# Substitutions in a minibinder against a DUF4279 protein

The starting design was a 66-residue minibinder directed at a DUF4279 domain-containing protein from Pseudomonadota. All structures and effects on binding described here came from computation, and none was measured.

Target sequence: MHHEDTTLASNKGRAYFGLSGYHFNPDDITRLIGLEPTKTNAAGASGALDKPVISTWEMSTEEVTDDVDIYVLTDLLTKQIEPVKDKIIQVIESHNLSPRLGVELTLSIDKDEECPEVGFGGRTTRLMSEIGAFINVDYKLSERI

Starting binder: MERKEMRLKTQINFTRDTEDDSLIYADIQVSSENFYKRIDMIVLYDDVDEDFRKIMREAFKEVKSR

The binder's first strand paired with the target's edge strand, making backbone hydrogen bonds from target Ile135 to Ile145. Alongside it, the binder's helix laid Phe52, Met56 and Phe60 against a largely hydrophobic patch that included target Val118, Phe120 and Tyr139. Each mutant was compared with the baseline, the best design up to that point.

## K4D/E5G

Binder Lys4 paired its backbone with target Glu143 and rested on Ile145, while binder Glu5 hydrogen-bonded to target Ser142. With K4D/E5G, the predicted grip on the target loosened greatly. No reliable pose emerged. Aspartate and glycine both favor strands poorly and may have destabilized the pairing.

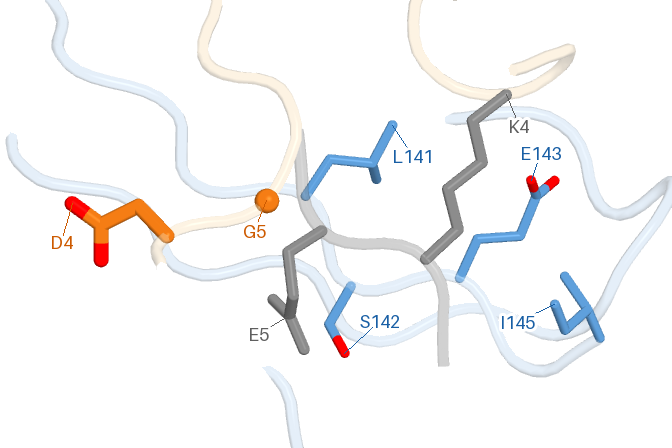
K4D/E5G overlaid on the earlier pose near target Ser142, Glu143 and Ile145, with old side chains gray, new ones orange and target residues blue. In every panel, a dashed line is a polar contact in that particular model; the text follows the consensus of the predictions, so the two can differ.

## E5R/I12H

This mutant replaced binder Glu5, the partner of target Ser142, and binder Ile12, which packed against target Phe120 and Ile135. It showed sharply reduced predicted binding. Its placement was uncertain, but a polar histidine plausibly suited that greasy site poorly.

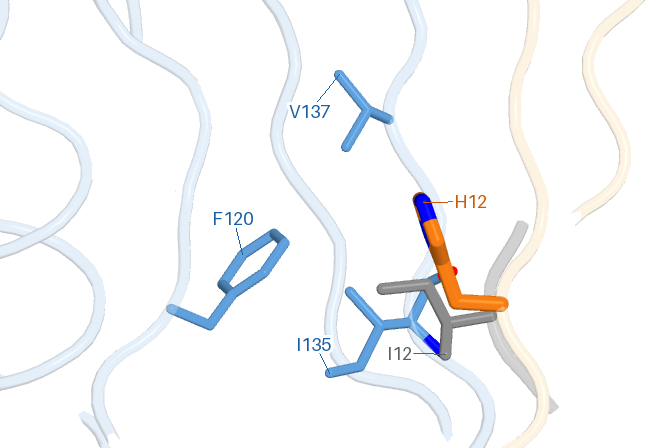
I12H with target Phe120, Ile135 and Val137.

## M6K/I12K

Binder Met6 and Ile12 lay against target Leu141 and Ile135, respectively, and bonded to their backbones. According to the model, M6K/I12K likely diminished binding severely. The binder adopted a different pose in which neither lysine kept steady contact, perhaps because burying charges against hydrophobic residues is costly.

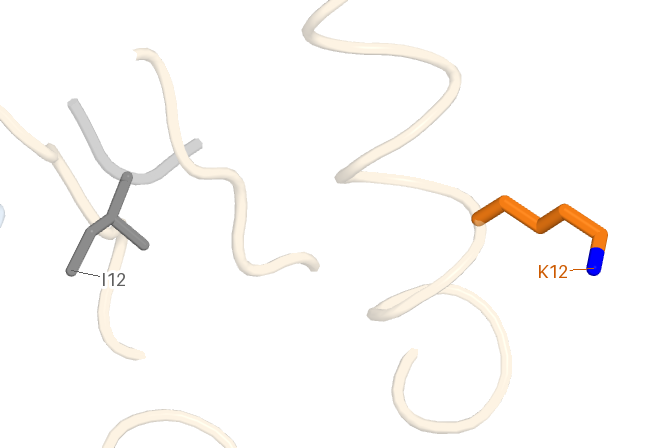
I12K with the old binder overlaid on the new pose, and no target residue near enough to draw.

## E5D/K64E

E5D shortened the binder side chain that reached target Ser142. K64E reversed the charge of a binder lysine that formed a salt bridge with target Glu143. The computed effect was strongly unfavorable. No pose was dependable, although repulsion between the new glutamate and an acidic stretch of the target was a reasonable suspect.

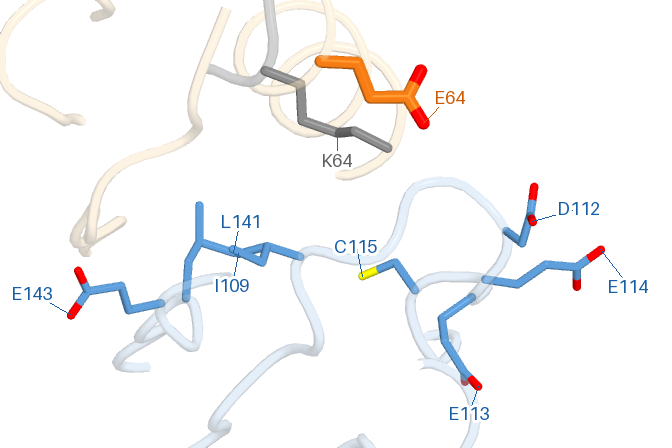
K64E among target Ile109, Asp112, Glu113, Glu114 and Glu143.

## E5N/F52E

Binder Glu5, beside target Ser142, changed together with binder Phe52, which covered target Val118, Gly119 and Phe120. Adding E5N/F52E was expected to make binding much weaker. The model could not place the binder with confidence. A carboxylate was probably a poor replacement for a ring on this nonpolar surface.

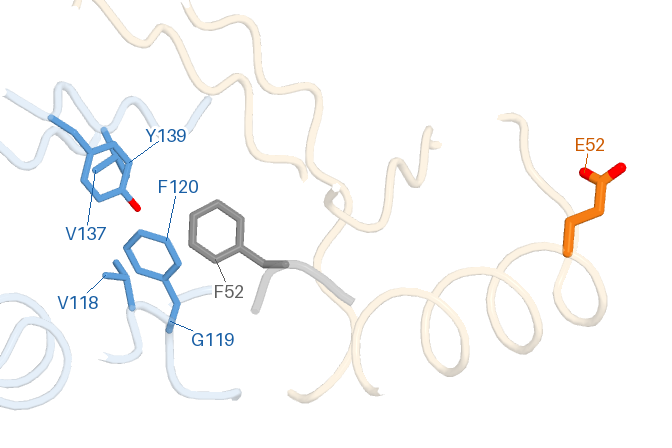
F52E overlaid on the earlier pose beside target Val118, Gly119 and Phe120.

## F14W/F60Y

Two binder rings grew: Phe14, against target Thr125, Met128, Ser129 and Ile135, and Phe60, against target Leu107, Cys115 and Tyr139. The modelled interface became far weaker. Without a trustworthy pose, crowding by tryptophan and burial of the tyrosine hydroxyl both remained possible causes.

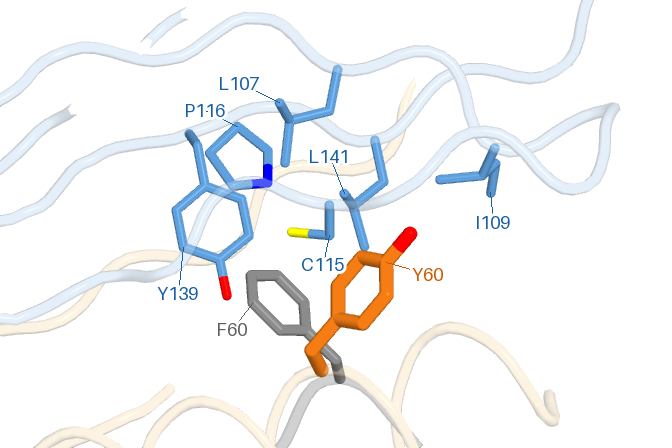
F60Y with target Leu107, Cys115, Tyr139 and Leu141.

## K4R/I12A

K4R kept the binder's positive charge near target Glu143, while I12A trimmed the side chain touching target Phe120 and Ile135. The predicted hold on the target slackened considerably. Arg4 gained a salt bridge to target Glu143, and Ala12 kept its backbone bond but lost its packing. Binder Phe14 also slipped off target Met128, suggesting that added charge pairing could not make up for lost hydrophobic contact.

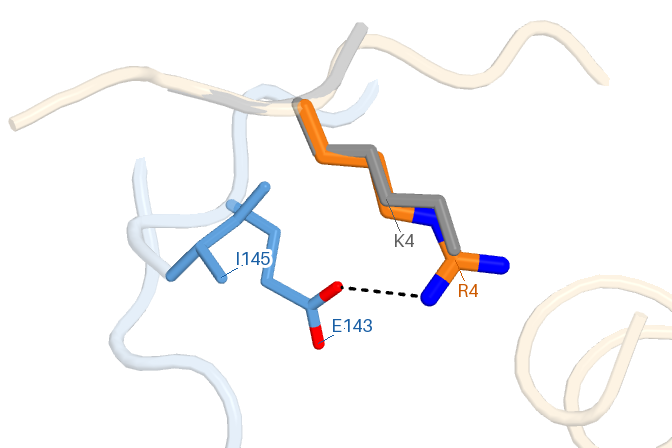
K4R beside target Glu143 and Ile145.

## L8N/F60T

Binder Leu8 and Phe60 both packed on target Tyr139, one from the strand and one from the helix. The L8N/F60T variant showed a steep fall in predicted binding. It had no convincing pose, possibly because more polar side chains left that ring poorly covered.

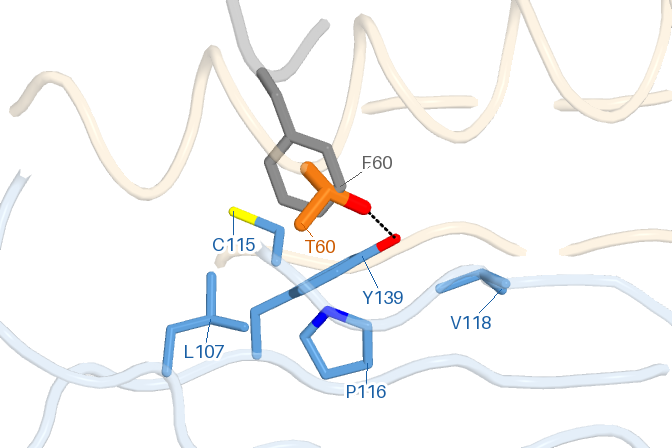
F60T near target Leu107, Cys115 and Tyr139.

## I12L/R57D

I12L reshaped the binder side chain next to target Phe120 and Ile135, and R57D replaced the salt-bridge partner of target Glu117. The model indicated that the pair likely reduced binding substantially. The pose was unresolved. Aspartate could have repelled target Glu117, so the conservative leucine could not be judged separately.

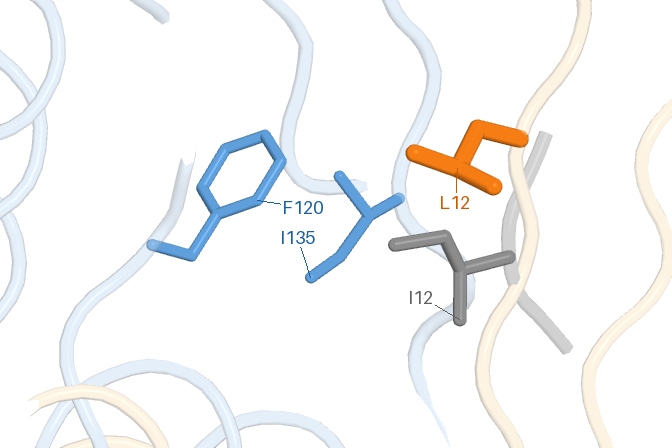
I12L overlaid on the earlier pose with target Phe120 and Ile135.

## E2D/E5L

Binder Glu2 paired its backbone with target Ile145, and binder Glu5 bonded to target Ser142. The predicted effect of E2D/E5L was highly unfavorable. Leucine could not supply that side-chain hydrogen bond, but with no settled pose the cause stayed unclear.

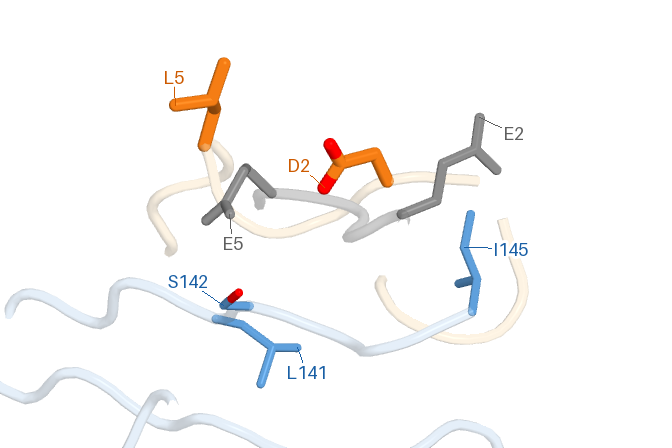
E2D/E5L overlaid on the earlier pose near target Leu141, Ser142 and Ile145.

## E2G/R16I

These substitutions flanked the paired strand, where binder Glu2 met target Ile145 and binder Arg16 only grazed target Ser129 and Glu130. Together they were expected to weaken binding drastically. No credible pose formed, and the modest original contacts did not explain so large a loss.

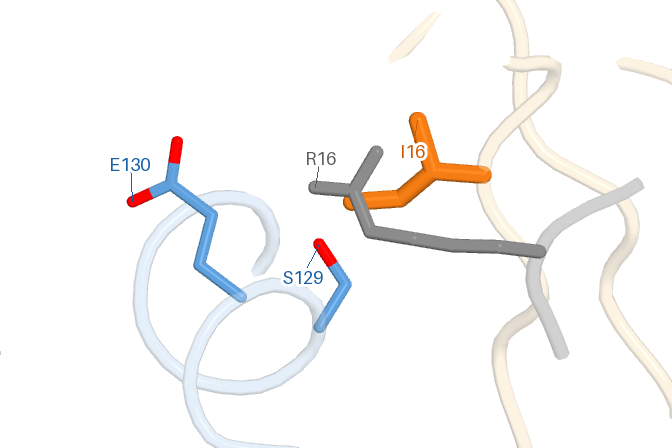
R16I near target Ser129 and Glu130.

## I12V/F14V

Binder Ile12 and Phe14, which both touched target Ile135, were shortened to valine. The computed interface became much weaker. The binder's position was doubtful. Valine suits strands, so too little bulk to fill the site seemed the likelier explanation.

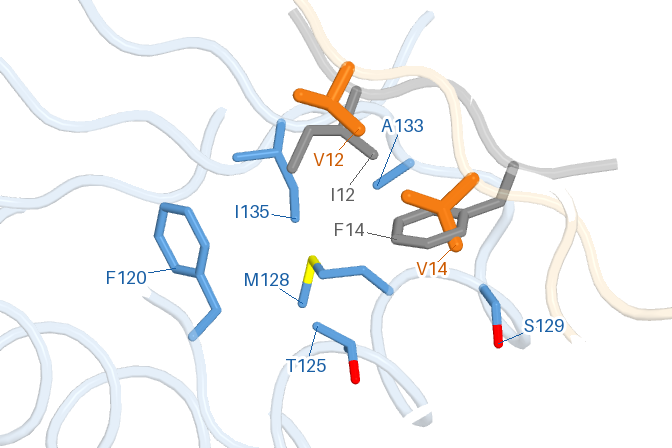
I12V/F14V with target Phe120, Thr125, Met128 and Ile135.

## Q11R/R16P

Binder Gln11 lay on target Phe134, and binder Arg16 brushed target Ser129 and Glu130. With Q11R/R16P, the predicted grip tightened, and this mutant became the baseline. Arg11 stayed on target Phe134, Pro16 skimmed Ser129, and binder Tyr45 gained packing on that serine. Arginine can stack on aromatic rings and proline restricts the backbone, but the contacts did not single out either.

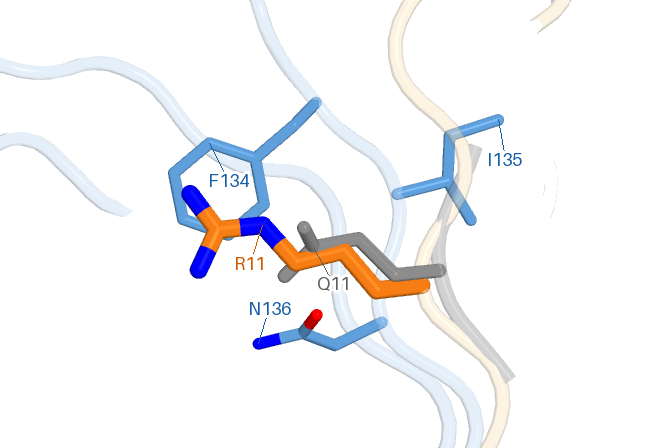
Q11R with target Phe134, Ile135 and Asn136.

## M1S/E5G

In the new baseline, binder Met1 had no stable contact, while binder Glu5 still bonded to target Ser142. The M1S/E5G variant showed greatly reduced predicted binding. Neither new residue engaged the target, and binder Glu2 and Arg3 lost hydrogen bonds to it. A flexible glycine may have let this end of the strand fray.

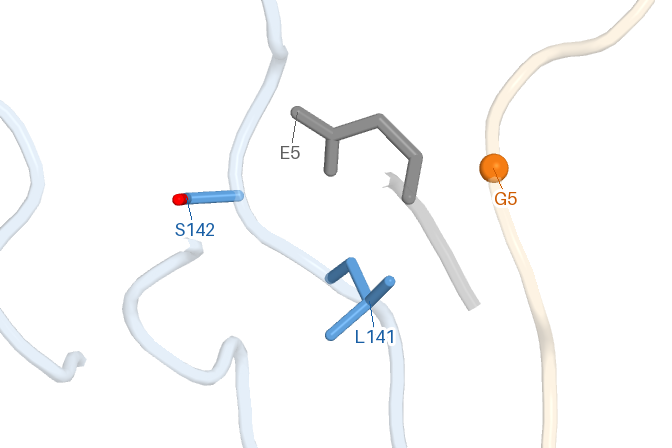
E5G beside target Leu141 and Ser142.

## M1S/M56F

Here M1S, at the binder's free tip, accompanied replacement of binder Met56, which touched target Tyr139. By the model's account, this likely diminished binding. Phe56 reached target Val118, Phe120, Val137 and Tyr139, and Ser1 touched target Arg144. However, binder Arg3 lost its packing on that arginine and binder Glu5 left target Ser142. The contacts gave no clear reason for the net loss.

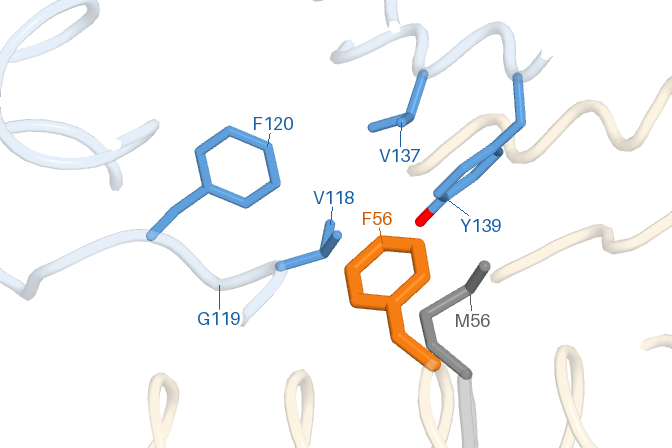
M56F with target Val118, Phe120, Val137 and Tyr139.

## R3T/K64N

Binder Arg3 hydrogen-bonded to target Ser108 and Ser142, and binder Lys64 formed a salt bridge with target Glu143. The computed effect of R3T/K64N was unfavorable. Thr3 made only glancing contact and Asn64 nothing lasting, so the shorter, neutral side chains probably could not reach those partners.

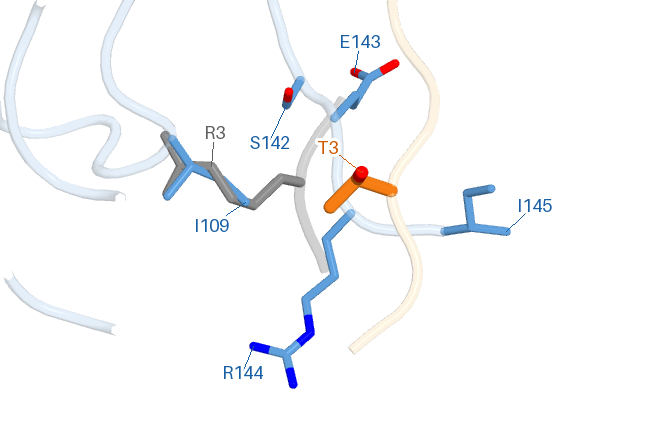
R3T near target Ser142, Glu143 and Arg144, with the old binder overlaid on the new pose.

## K9N/M56F

Binder Lys9 rested on target Asp138, and binder Met56 on target Tyr139. Adding K9N/M56F was expected to make binding tighter, and both substitutions were carried forward. Asn9 hydrogen-bonded to target Asn136, Asp138 and the Val137 backbone, while Phe56 again spread across the hydrophobic patch. Binder Glu5 lost target Ser142, and binder Ile12 lost target Phe120.

Since M56F had fared worse alongside M1S, its partner evidently mattered. The asparagine's hydrogen bonds may have helped, though neither substitution was tested alone.

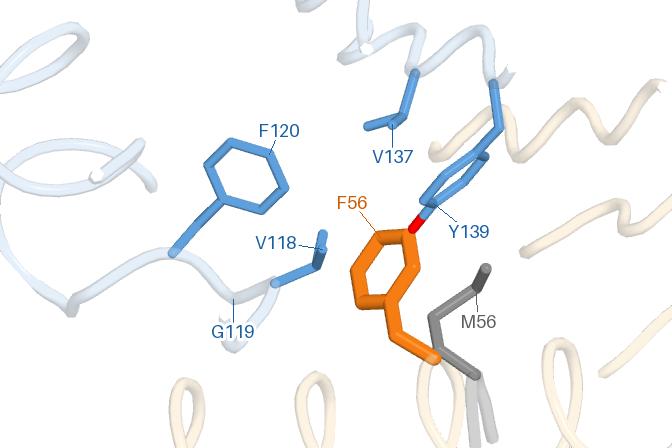
M56F against target Val118, Phe120, Val137 and Tyr139.

## Y45N/F52L

Binder Tyr45 packed on target Thr125 and Arg126, and binder Phe52 on target Phe120. Under Y45N/F52L, the modelled interface became far weaker. Both replacements hardly reached the target, despite a new salt bridge from binder Asp46 to target Arg126. The broad rings had apparently filled space that smaller side chains could not.

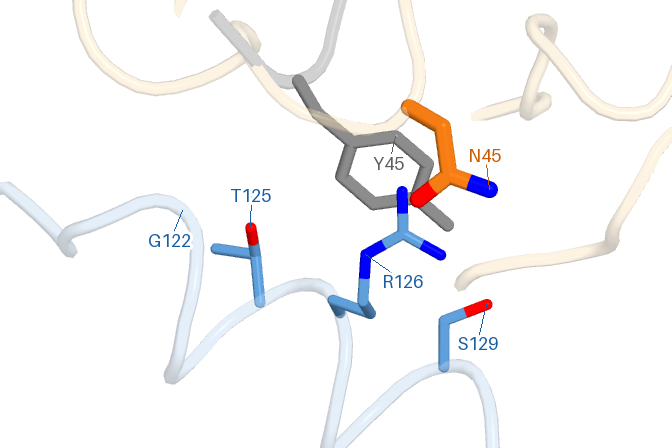
Y45N near target Thr125, Arg126 and Ser129.

## E2K/F14M

Binder Glu2 bonded to the backbone of target Ile145, and binder Phe14 packed on target Thr125, Met128, Ser129 and Ile135. With E2K/F14M, the predicted hold strengthened, and the mutant became the baseline. Lys2 kept the backbone bond and added packing on target Ile145. Met14 retained all the ring's partners except Thr125, and binder Pro16 settled onto target Ser129. Flexible methionine may have fitted better than tryptophan or valine had, although the lysine could equally have contributed.

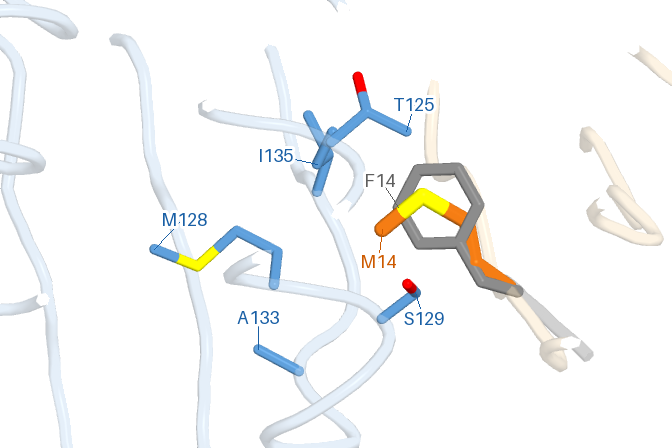
F14M with target Thr125, Met128, Ser129 and Ile135.

## The final design

The best design combined E2K/K9N/Q11R/F14M/R16P/M56F. It had a confidently modelled interface and far better predicted binding than the start.

Final binder: MKRKEMRLNTRINMTPDTEDDSLIYADIQVSSENFYKRIDMIVLYDDVDEDFRKIFREAFKEVKSR

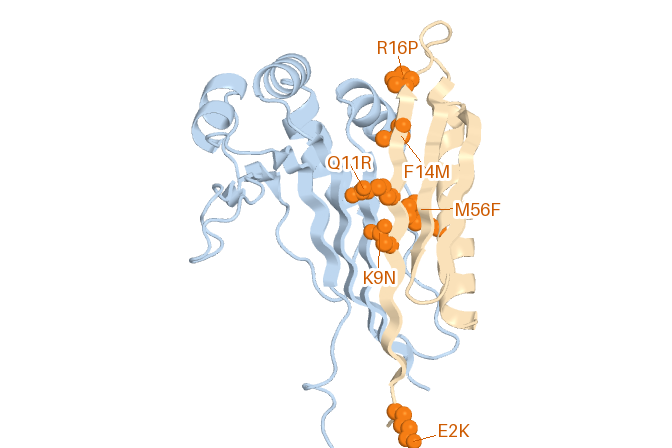
The final complex, with the target pale blue, the binder pale orange and side chains differing from the start as orange spheres.

## What this target wants from a binder

Because substitutions came in pairs, preferences at single positions remained inferences. The predictions favored an intact binder strand paired along target Ile135 to Ile145, with hydrophobic side chains at binder positions 6, 8, 12 and 14. Every mutant replacing binder Ile12 or Glu5 fared far worse, although the Glu5 bond to target Ser142 came and went among the better designs. The best design also had Asn9 bonding across the strands, together with Lys2, Arg11, Met14 and Pro16.

On the binder's helix, the predictions favored aromatic rings: Tyr45 against target Thr125 and Arg126, and Phe52, Phe60 and, alongside Asn9, Phe56 over the hydrophobic patch. Around the rim they favored long, positive side chains, with binder Arg3 reaching target Ser108 and Ser142, Arg57 meeting target Glu117, and Lys64 meeting target Glu143.

They disfavored glycine in the pairing segment, charged or undersized residues on the hydrophobic face, and acidic side chains opposite the target's glutamates.